# Designing a nanobody against a Pleionea thioredoxin

The site on this Pleionea thiol-disulfide isomerase/thioredoxin poses a mixed chemical problem. Aromatic rings and prolines lie among acidic and basic side chains, largely on loops, so a binder has to cover nonpolar surface while accommodating charges and exposed backbone. Nothing was tested at the bench, and all structures and effects on binding described here are computed predictions.

Target sequence: MCLIFFAFLSIQGCDRTVDDSQFYLLNGEQKRLSDYSDGWLLINFWAEWCKPCLEEVPELNEVYHAEAELGASLLAFSYDPVDNEQLAAAKDKFNIQYPIVATDPSPVVPFKRPAKLPAMLFISPQGEVFGPLYGKQDIHTIRKAIKQIKQTE

Starting nanobody (VHH): QVQLQESGGGSVQAGGSLRLSCVASGSTFGIEATDWYRQAPGKQRELVAGITSGGRTFYGDFVKGRFTISRDNAKNTVYLQMDSLKPEDTAVYYCAAWKQVNDDGSDQYWGHGTQVTVSS

A model of the two together, with the target as the first chain:
């Protein structure tokens, strides 16, 4: 809730969008972006053919295992519309330990495919979307990005 | 730098076929994937098909087996065979390629497009 600018103009600039998002994880759970509002949500765009995307997987597994410390949740979002069986096979093959968003049903989300890979979007607890940050990421670069975003709010 | 040139577009009656070509030139080593997109007037660009360097293919839902993507590495060319064409397939078709540009990431490069018109 933003009290400041407000008097007349008000609250609008701070946050409150109706959450029309809907997507499934590969494990079948249905989710919305607002389900992650207790912390930050990190959206990692990747593809199986993207060598730098695969090279960052060990570092992102470390991020996933440190979610509580970071105050963030990590989700992987396939750049290509490969089917869920192919995604599950790739998850196993490349040892991706963080959740992957299913492609069927197609996700309903307010963000678009990036023009570079890998790419990471940062969604604040208030639902604001920042980024993308391009290139390989690790726990250190993610902490810095969140800190920087908070300083510019 | 990668340059992409599409060809093979044109006009055809519904039910007909066209074969699009995308020729890559310049720094073509390290192309990771090549895709076809299309954009009709007033609509958003949408993925038609893609093929990876390893030969894996994928298709947009609307394709329903009517289109086939393939690659000829000797010619640095990716093809889109379009069969059973419908008026709804009328659009500008774009080739796009992904290439790793450094240790850290991959970039997408675009062609200029080729018009496909399907008349009823």
């Amino acid at each position: 809730m933003c009290l400041i600018f407000f008097a007349f103009l008000s609250i609008q600039g701070c946050d409150r969008t109706v959450d029309d998002s809907q997507f499934y994880l590969l494990n079948g759970e249905q989710k919305r972006l607002s389900d992650y509002s207790d912390g930050w949500l990190l959206i990692n765009f990747w593809a199986e053919w993207c060598k730098p995307c695969l090279e960052e997987v060990p570092e992102l597994n470390e991020v996933y295992h440190a979610e509580a410390e970071l105050g963030a949740s990590l989700l992987a979002f396939s750049y290509d519309p490969v089917d869920n069986e192919q995604l599950a096979a790739a998850k196993d093959k490349f040892n991706i330990q963080y959740p992957i968003v299913a492609t069927d049903p197609s996700p309903v989300v307010p963000f678009k495919r990036p023009a570079k890979l890998p790419a990471m979007l940062f969604i604040s607890p208030q639902g604001e979307v920042f980024g993308p940050l391009y290139g390989k990421q690790d726990i250190h670069t993610i902490r810095k990005a969140i800190k920087q975003i908070k300083q510019t709010e | 730098q990668v340059q992409l040139q599409e060809s093979g577009g044109g006009s055809v009656q519904a039910g007909g076929s066209l074969r699009l070509s995308c020729v890559a030139s310049g720094s073509t080593f390290g192309i990771e994937a090549t895709d076809w997109y299309r954009q009709a007037p007033g609509k958003q660009r949408e993925l038609v098909a893609g093929i990876t360097s390893g030969g894996r293919t994928f298709y947009g839902d609307f394709v329903k087996g009517r289109f086939t993507i393939s690659r000829d590495n000797a010619k640095n060319t990716v093809y889109l065979q379009m069969d059973s064409l419908k008026p709804e397939d009328t659009a500008v078709y774009y080739c796009a390629a992904w290439k790793q540009v450094n240790d850290d990431g991959s970039d997408q490069y675009w062609g200029h497009g080729t018009q496909v018109t399907v008349s009823s």

Residues are numbered sequentially along each chain, without an antibody numbering scheme. In the starting model, the binder's Glu32, Ala33, Thr52 and Trp98 gathered around target Trp49, while its Leu47 and Phe58 lay against target Pro81. The binder's CDR3 loop formed backbone hydrogen bonds with target Ala115, Leu117 and Lys136. Each design was made from, and compared with, the best sequence up to that point, called the parent sequence.

## Design 1: N102V

Once N102V was introduced, the nanobody became a much weaker predicted binder. Asn102, in CDR3, had only grazed target Pro52, yet with valine there the binder could not be placed reliably on the target. So marginal a contact does not explain the size of the loss. The starting sequence remained the parent.

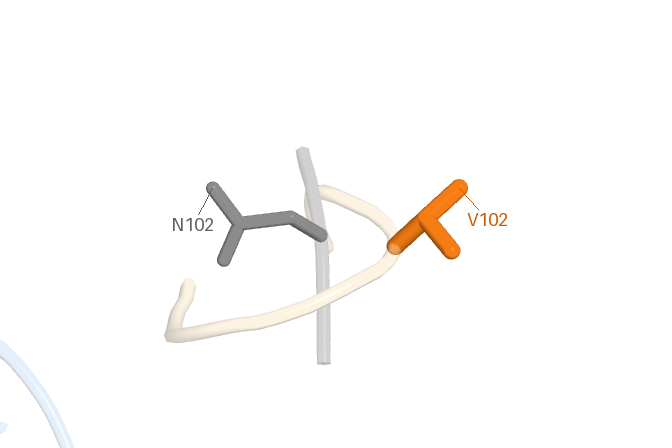
N102V, with the old side chain in gray and the new one in orange; target residues, blue in the close-ups, are too distant to be drawn here. Throughout, dashed lines are the polar contacts of just the one model drawn; the text counts only contacts that most of the models share.

## Design 2: D104R and D107S

Against the parent sequence, D104R with D107S was predicted to leave a far poorer binder. In CDR3, Asp104 had rested on target Gly135 and hydrogen-bonded to the backbone of target Lys136, while Asp107 lay against target Lys116. The variant gave no dependable complex. Removing two negative charges and adding a positive one near these lysines was plausibly unfavorable, although the effects of the substitutions could not be separated. Neither was kept.

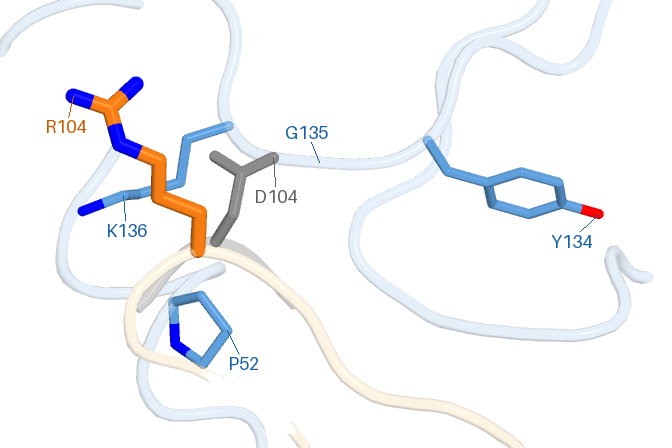
D104R beside target Pro52, Tyr134, Gly135 and Lys136.

## Design 3: D104Y

In terms of predicted binding, D104Y made the nanobody far inferior to the parent sequence. No convincing bound arrangement emerged, so the tyrosine's contacts are unknown. The compact aspartate may fit against target Gly135 and Lys136 in a way that a large, neutral ring cannot. Asp104 stayed in the binder.

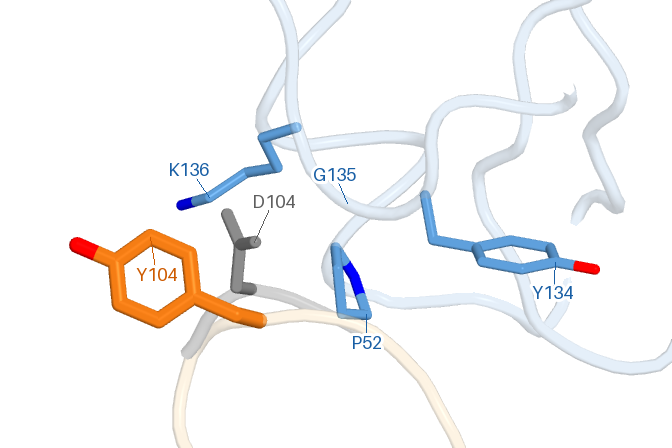
D104Y laid onto the parent's pose, with target Pro52, Tyr134, Gly135 and Lys136.

## Design 4: G105V

The computed effect of G105V on binding was favorable. Gly105, in CDR3, had only brushed target Pro52, Leu117 and Pro118, whereas valine settled against target Lys116. Salt bridges appeared from binder Asp104 to target Lys136 and from binder Asp107 to target Lys116, although binder Gln108 lost its backbone hydrogen bond with target Ala115.

Valine can cover the hydrocarbon part of a lysine, and it restricts the backbone more than glycine does, which may have helped position the nearby aspartates. This design became the parent sequence.

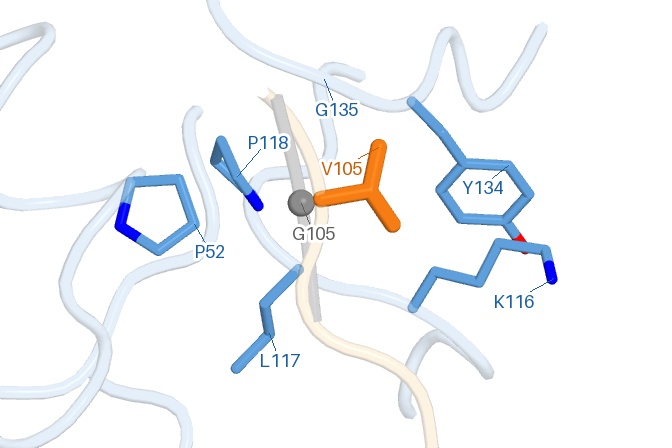
G105V among target Pro52, Lys116, Leu117, Pro118, Tyr134 and Gly135.

## Design 5: R56P and D107G

Next came R56P with D107G, a pair predicted to hurt binding badly. Arg56, in CDR2, had formed a salt bridge with target Glu48 and touched target Gln86, and binder Asp107 had paired with target Lys116. The variant had no trustworthy placement. Both charged side chains were gone, and proline and glycine also change the shapes a loop can adopt, so either substitution could have been responsible. Both were discarded.

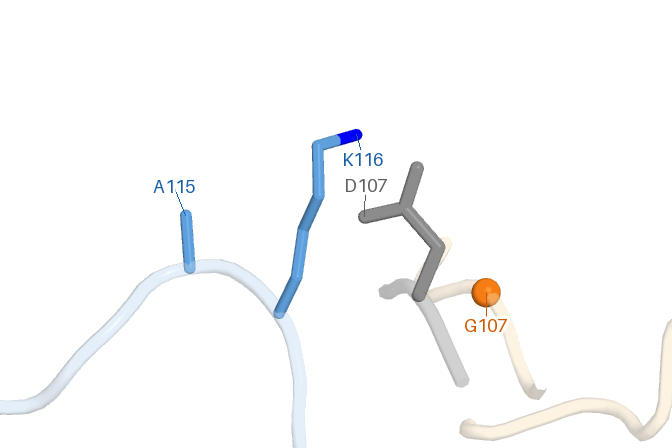
D107G laid onto the parent's pose, next to target Ala115 and Lys116.

## Design 6: F58S and V105F

With F58S and V105F in place, modelled binding became much weaker. Phe58, in CDR2, had covered target Asp80, Pro81 and Val82, and binder Val105 had leaned on target Lys116. Neither replacement held a steady contact, and the nanobody shifted on the target. Its Tyr37 lost a hydrogen bond to target Arg113, and its Asp107 came away from target Lys116. Lost packing at position 58, excess bulk at 105, or both may have displaced it. The parent sequence was retained.

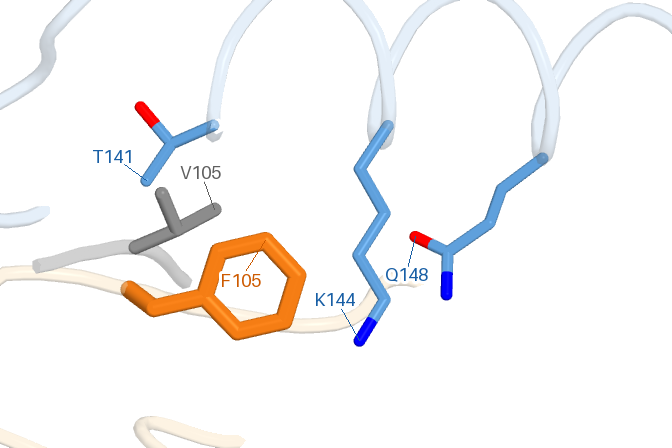
V105F, with the old binder laid onto the new pose, near target Thr141, Lys144 and Gln148.

## Design 7: A33S and Q108Y

Relative to the parent sequence, A33S with Q108Y was expected to give a far poorer binder. In CDR1, Ser33 touched target Trp49 as alanine had. In CDR3, Tyr108 rested against target Tyr79, which glutamine had only skimmed.

Elsewhere, binder Tyr37 lost its hydrogen bond to that same tyrosine, and binder Asp104 lost both its backbone hydrogen bond and its salt bridge with target Lys136. The new aromatic contact apparently did not make up for these polar losses, and the pair was dropped.

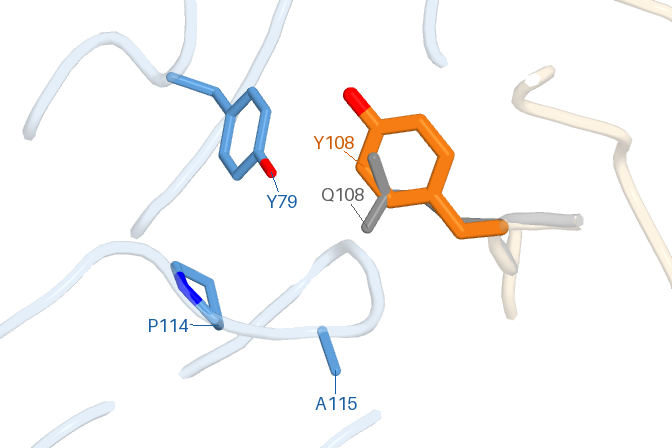
Q108Y with target Tyr79, Pro114 and Ala115.

## Design 8: W98L and D104L

For predicted affinity, W98L with D104L left the nanobody far inferior to the parent sequence. Trp98, in CDR3, had spanned target Trp49, Tyr79, Lys116 and Leu117, while binder Asp104 held target Lys136. No reliable complex was obtained. Leucine offers less surface than tryptophan and cannot form aspartate's salt bridge, but this design alone could not show which change mattered. It was not carried forward.

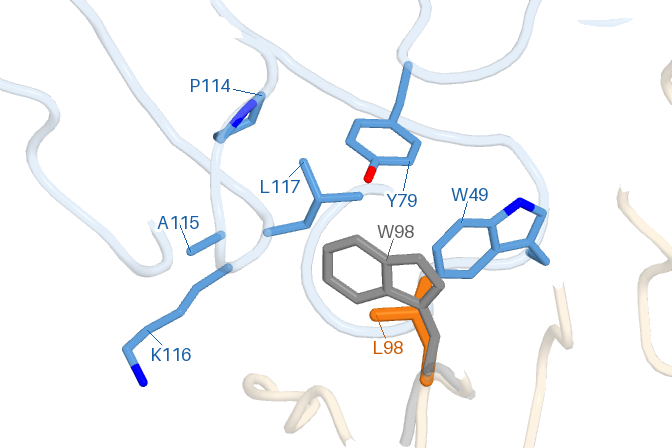
W98L laid onto the parent's pose, with target Trp49, Tyr79 and Pro114 through Leu117.

## Design 9: A33L and V105S

The modelled effect of A33L with V105S was strongly unfavorable. Binder Leu33 kept the contact with target Trp49. Binder Ser105 gave up valine's packing against target Lys116 and made only glancing contact with target Pro52, Leu117, Pro118 and Gly135, much as glycine had.

The salt bridges that had arrived with G105V also disappeared. This fits the idea that valine organizes the loop, though A33L may have shared in the loss. The parent sequence stood.

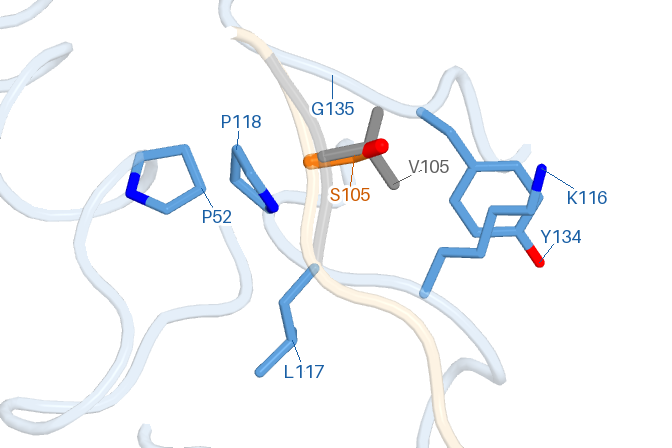
V105S among target Pro52, Lys116, Leu117, Pro118, Tyr134 and Gly135.

## Design 10: W98E and Q108L

The next pair was W98E and Q108L, which was predicted to harm binding severely. Binder Trp98 had lain against target Trp49, Tyr79, Lys116 and Leu117, whereas binder Gln108 scarcely reached target Tyr79 and Ala115. The variant could not be positioned with confidence. Burying a carboxylate against aromatic rings would carry a cost in lost hydration, but a contribution from Q108L could not be excluded. Neither substitution was adopted.

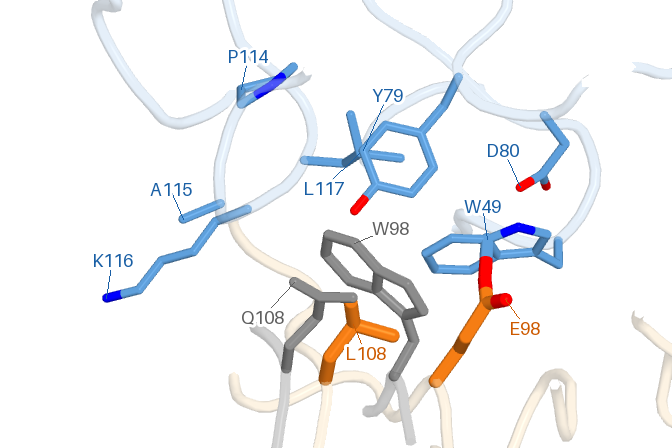
W98E and Q108L with target Trp49, Tyr79, Asp80 and Pro114 through Leu117.

## Design 11: Q100N and D104I

Once Q100N and D104I were introduced, predicted binding became much weaker. Gln100, in CDR3, had contacted target Lys51 and Pro52, and binder Asp104 had made a salt bridge and a backbone hydrogen bond with target Lys136. The variant's binding mode was uncertain. Asparagine has a shorter reach than glutamine, and isoleucine puts a branched hydrocarbon where a charge had been, so both may have contributed. The parent sequence was unchanged.

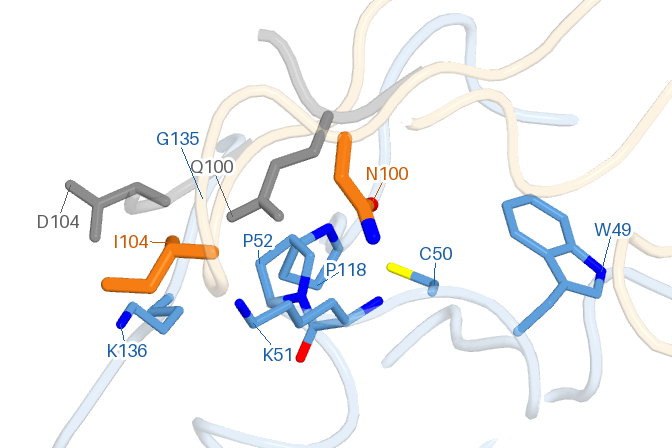
Q100N and D104I laid onto the parent's pose, with target Trp49 through Pro52, Pro118, Gly135 and Lys136.

## Design 12: A33K and S106L

Against the parent sequence, A33K with S106L was predicted to yield a better binder. Binder Lys33 stayed on target Trp49 and added a salt bridge to target Asp80. In CDR3, Leu106 preserved serine's backbone hydrogen bond with target Leu117 and also covered target Trp49, Cys50 and Pro52.

Binder Gln108 regained its backbone bond with target Ala115, while binder Glu32 lost its contacts with target Trp49 and Lys51, and binder Gln100 also left that lysine. Both new side chains seemed suited to their surroundings, lysine reaching past a ring to an acid and leucine meeting a nonpolar patch, so neither can take sole credit. Both entered the parent sequence.

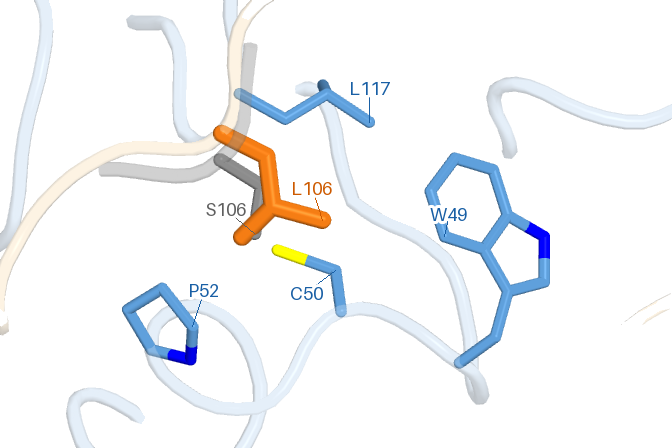
S106L with target Trp49, Cys50, Pro52 and Leu117.

## Design 13: F58N and W98L

In terms of expected binding, F58N with W98L made the nanobody superior to the parent sequence. Binder Asn58 touched target Asp80 and Pro81, where phenylalanine in this parent had touched only the aspartate. Binder Leu98 kept target Trp49 and Tyr79 but no longer reached Ala115, Lys116 or Leu117.

Binder Glu32 returned to target Trp49, and binder Asp35 gained a salt bridge with target Arg113, though it also drew near the like charge of target Asp80. Binder Asp104 lost its salt bridge with target Lys136. The smaller side chains may have let the surrounding surface settle differently. W98L had also been part of design 8, which suggests that the loss there came from D104L or depended on the surrounding sequence. F58N and W98L were both carried forward.

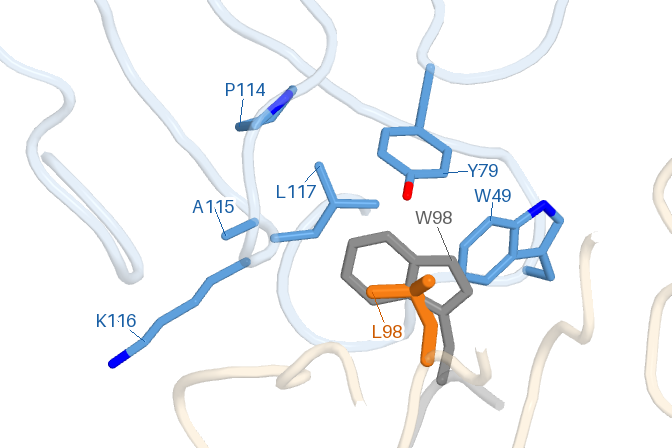
W98L with target Trp49, Tyr79 and Pro114 through Leu117.

## Design 14: K33R and D104E

The computed effect of K33R with D104E was unfavorable, although both preserved charge. Binder Arg33 kept lysine's interactions and added packing against target Tyr79 and Asp80. Binder Glu104 retained the hydrogen bond to the backbone of target Lys136 and formed a salt bridge with that residue, but left target Gly135.

Binder Val105 moved from target Lys116 to Tyr134, and binder Asn58 and Asp35 drew away from target Asp80. The longer side chains may have disturbed nearby packing, but these mixed changes offer no clear explanation. The pair was set aside.

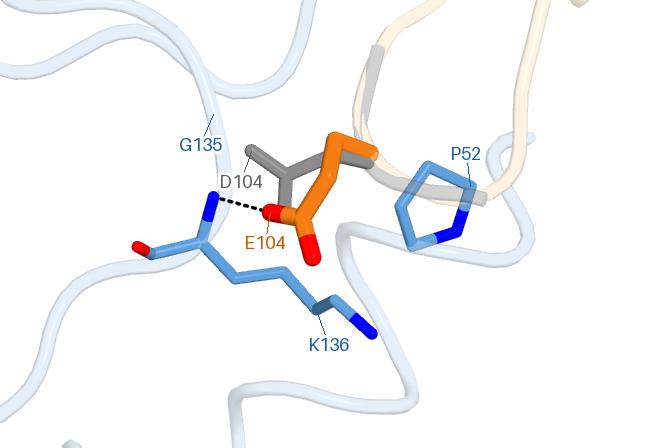
D104E beside target Pro52, Gly135 and Lys136.

## Design 15: N58I and L106I

Another design combined N58I and L106I, and it was predicted to hurt binding. Each isoleucine touched the same target residues as its predecessor. Binder Asp104 recovered its salt bridge with target Lys136, and binder Asp35 moved off target Asp80, but packing was lost between binder Leu47 and target Arg113 and between binder Arg56 and target Gln86. Isoleucine branches close to the backbone and may have fitted less well, though the contacts do not settle the cause. Neither substitution was kept.

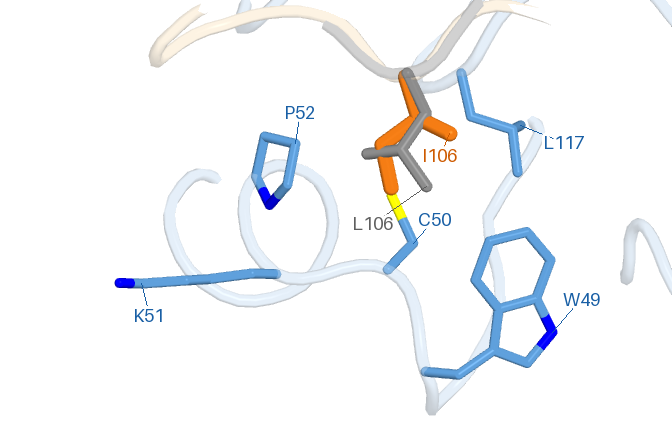
L106I with target Trp49, Cys50, Lys51, Pro52 and Leu117.

## Design 16: D104H

With D104H introduced, the nanobody became a weaker binder in the model. Histidine still touched target Lys136 but lost aspartate's hydrogen bond to that residue's backbone and its contact with target Gly135. The parent had no salt bridge here, so the result suggests that aspartate's size and hydrogen bonding mattered in their own right. The parent sequence was retained.

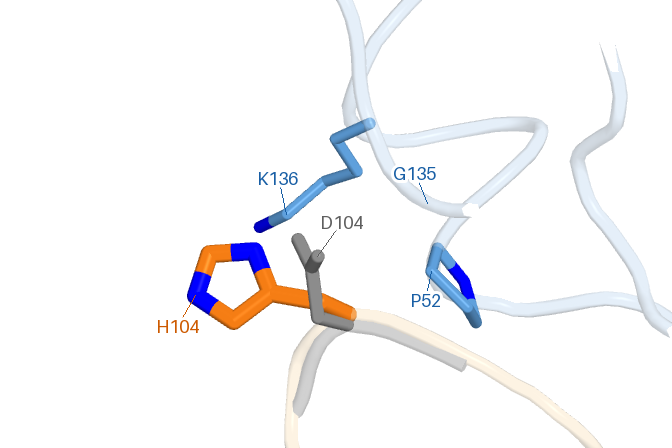
D104H beside target Pro52, Gly135 and Lys136.

## The best design

Design 13 was the best overall, carrying A33K, F58N, W98L, G105V and S106L. It was predicted to bind far better than the starting nanobody, and its interface was modelled with confidence.

Final sequence: QVQLQESGGGSVQAGGSLRLSCVASGSTFGIEKTDWYRQAPGKQRELVAGITSGGRTNYGDFVKGRFTISRDNAKNTVYLQMDSLKPEDTAVYYCAALKQVNDDVLDQYWGHGTQVTVSS

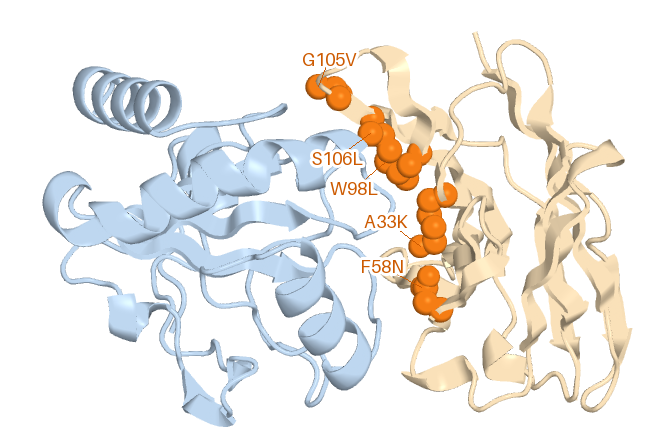
The whole final complex, with the target in pale blue, the binder in pale orange and the side chains that differ from the start as orange spheres.

## What this target wants from a binder

The predictions favor nonpolar cover around target Trp49, with complementary charges nearby. In the best design, binder Leu98 met target Trp49 and Tyr79, binder Leu106 covered target Trp49, Cys50 and Pro52, and binder Lys33 reached from that tryptophan to target Asp80. Binder Asn58 sat against target Asp80 and Pro81. These residues arrived in pairs, so their individual contributions remain uncertain.

The clearest preferences lie in CDR3. The models favor a short acid at binder position 104, against target Gly135 and Lys136, and a small hydrophobic side chain, valine, at 105, against target Lys116. They also support keeping binder Asp107 beside Lys116, along with the backbone hydrogen bonds from binder positions 106 and 108 to target Leu117 and Ala115.

The predictions argue against replacing binder Asp104, since every design that did so fared worse, and against valine in place of Asn102. Paired substitutions give weaker grounds to avoid an acid at binder position 98, serine or phenylalanine at 105, and the removal of Asp107 or Gln108. An added salt bridge or aromatic contact did not ensure better predicted binding when other parts of the interface gave way.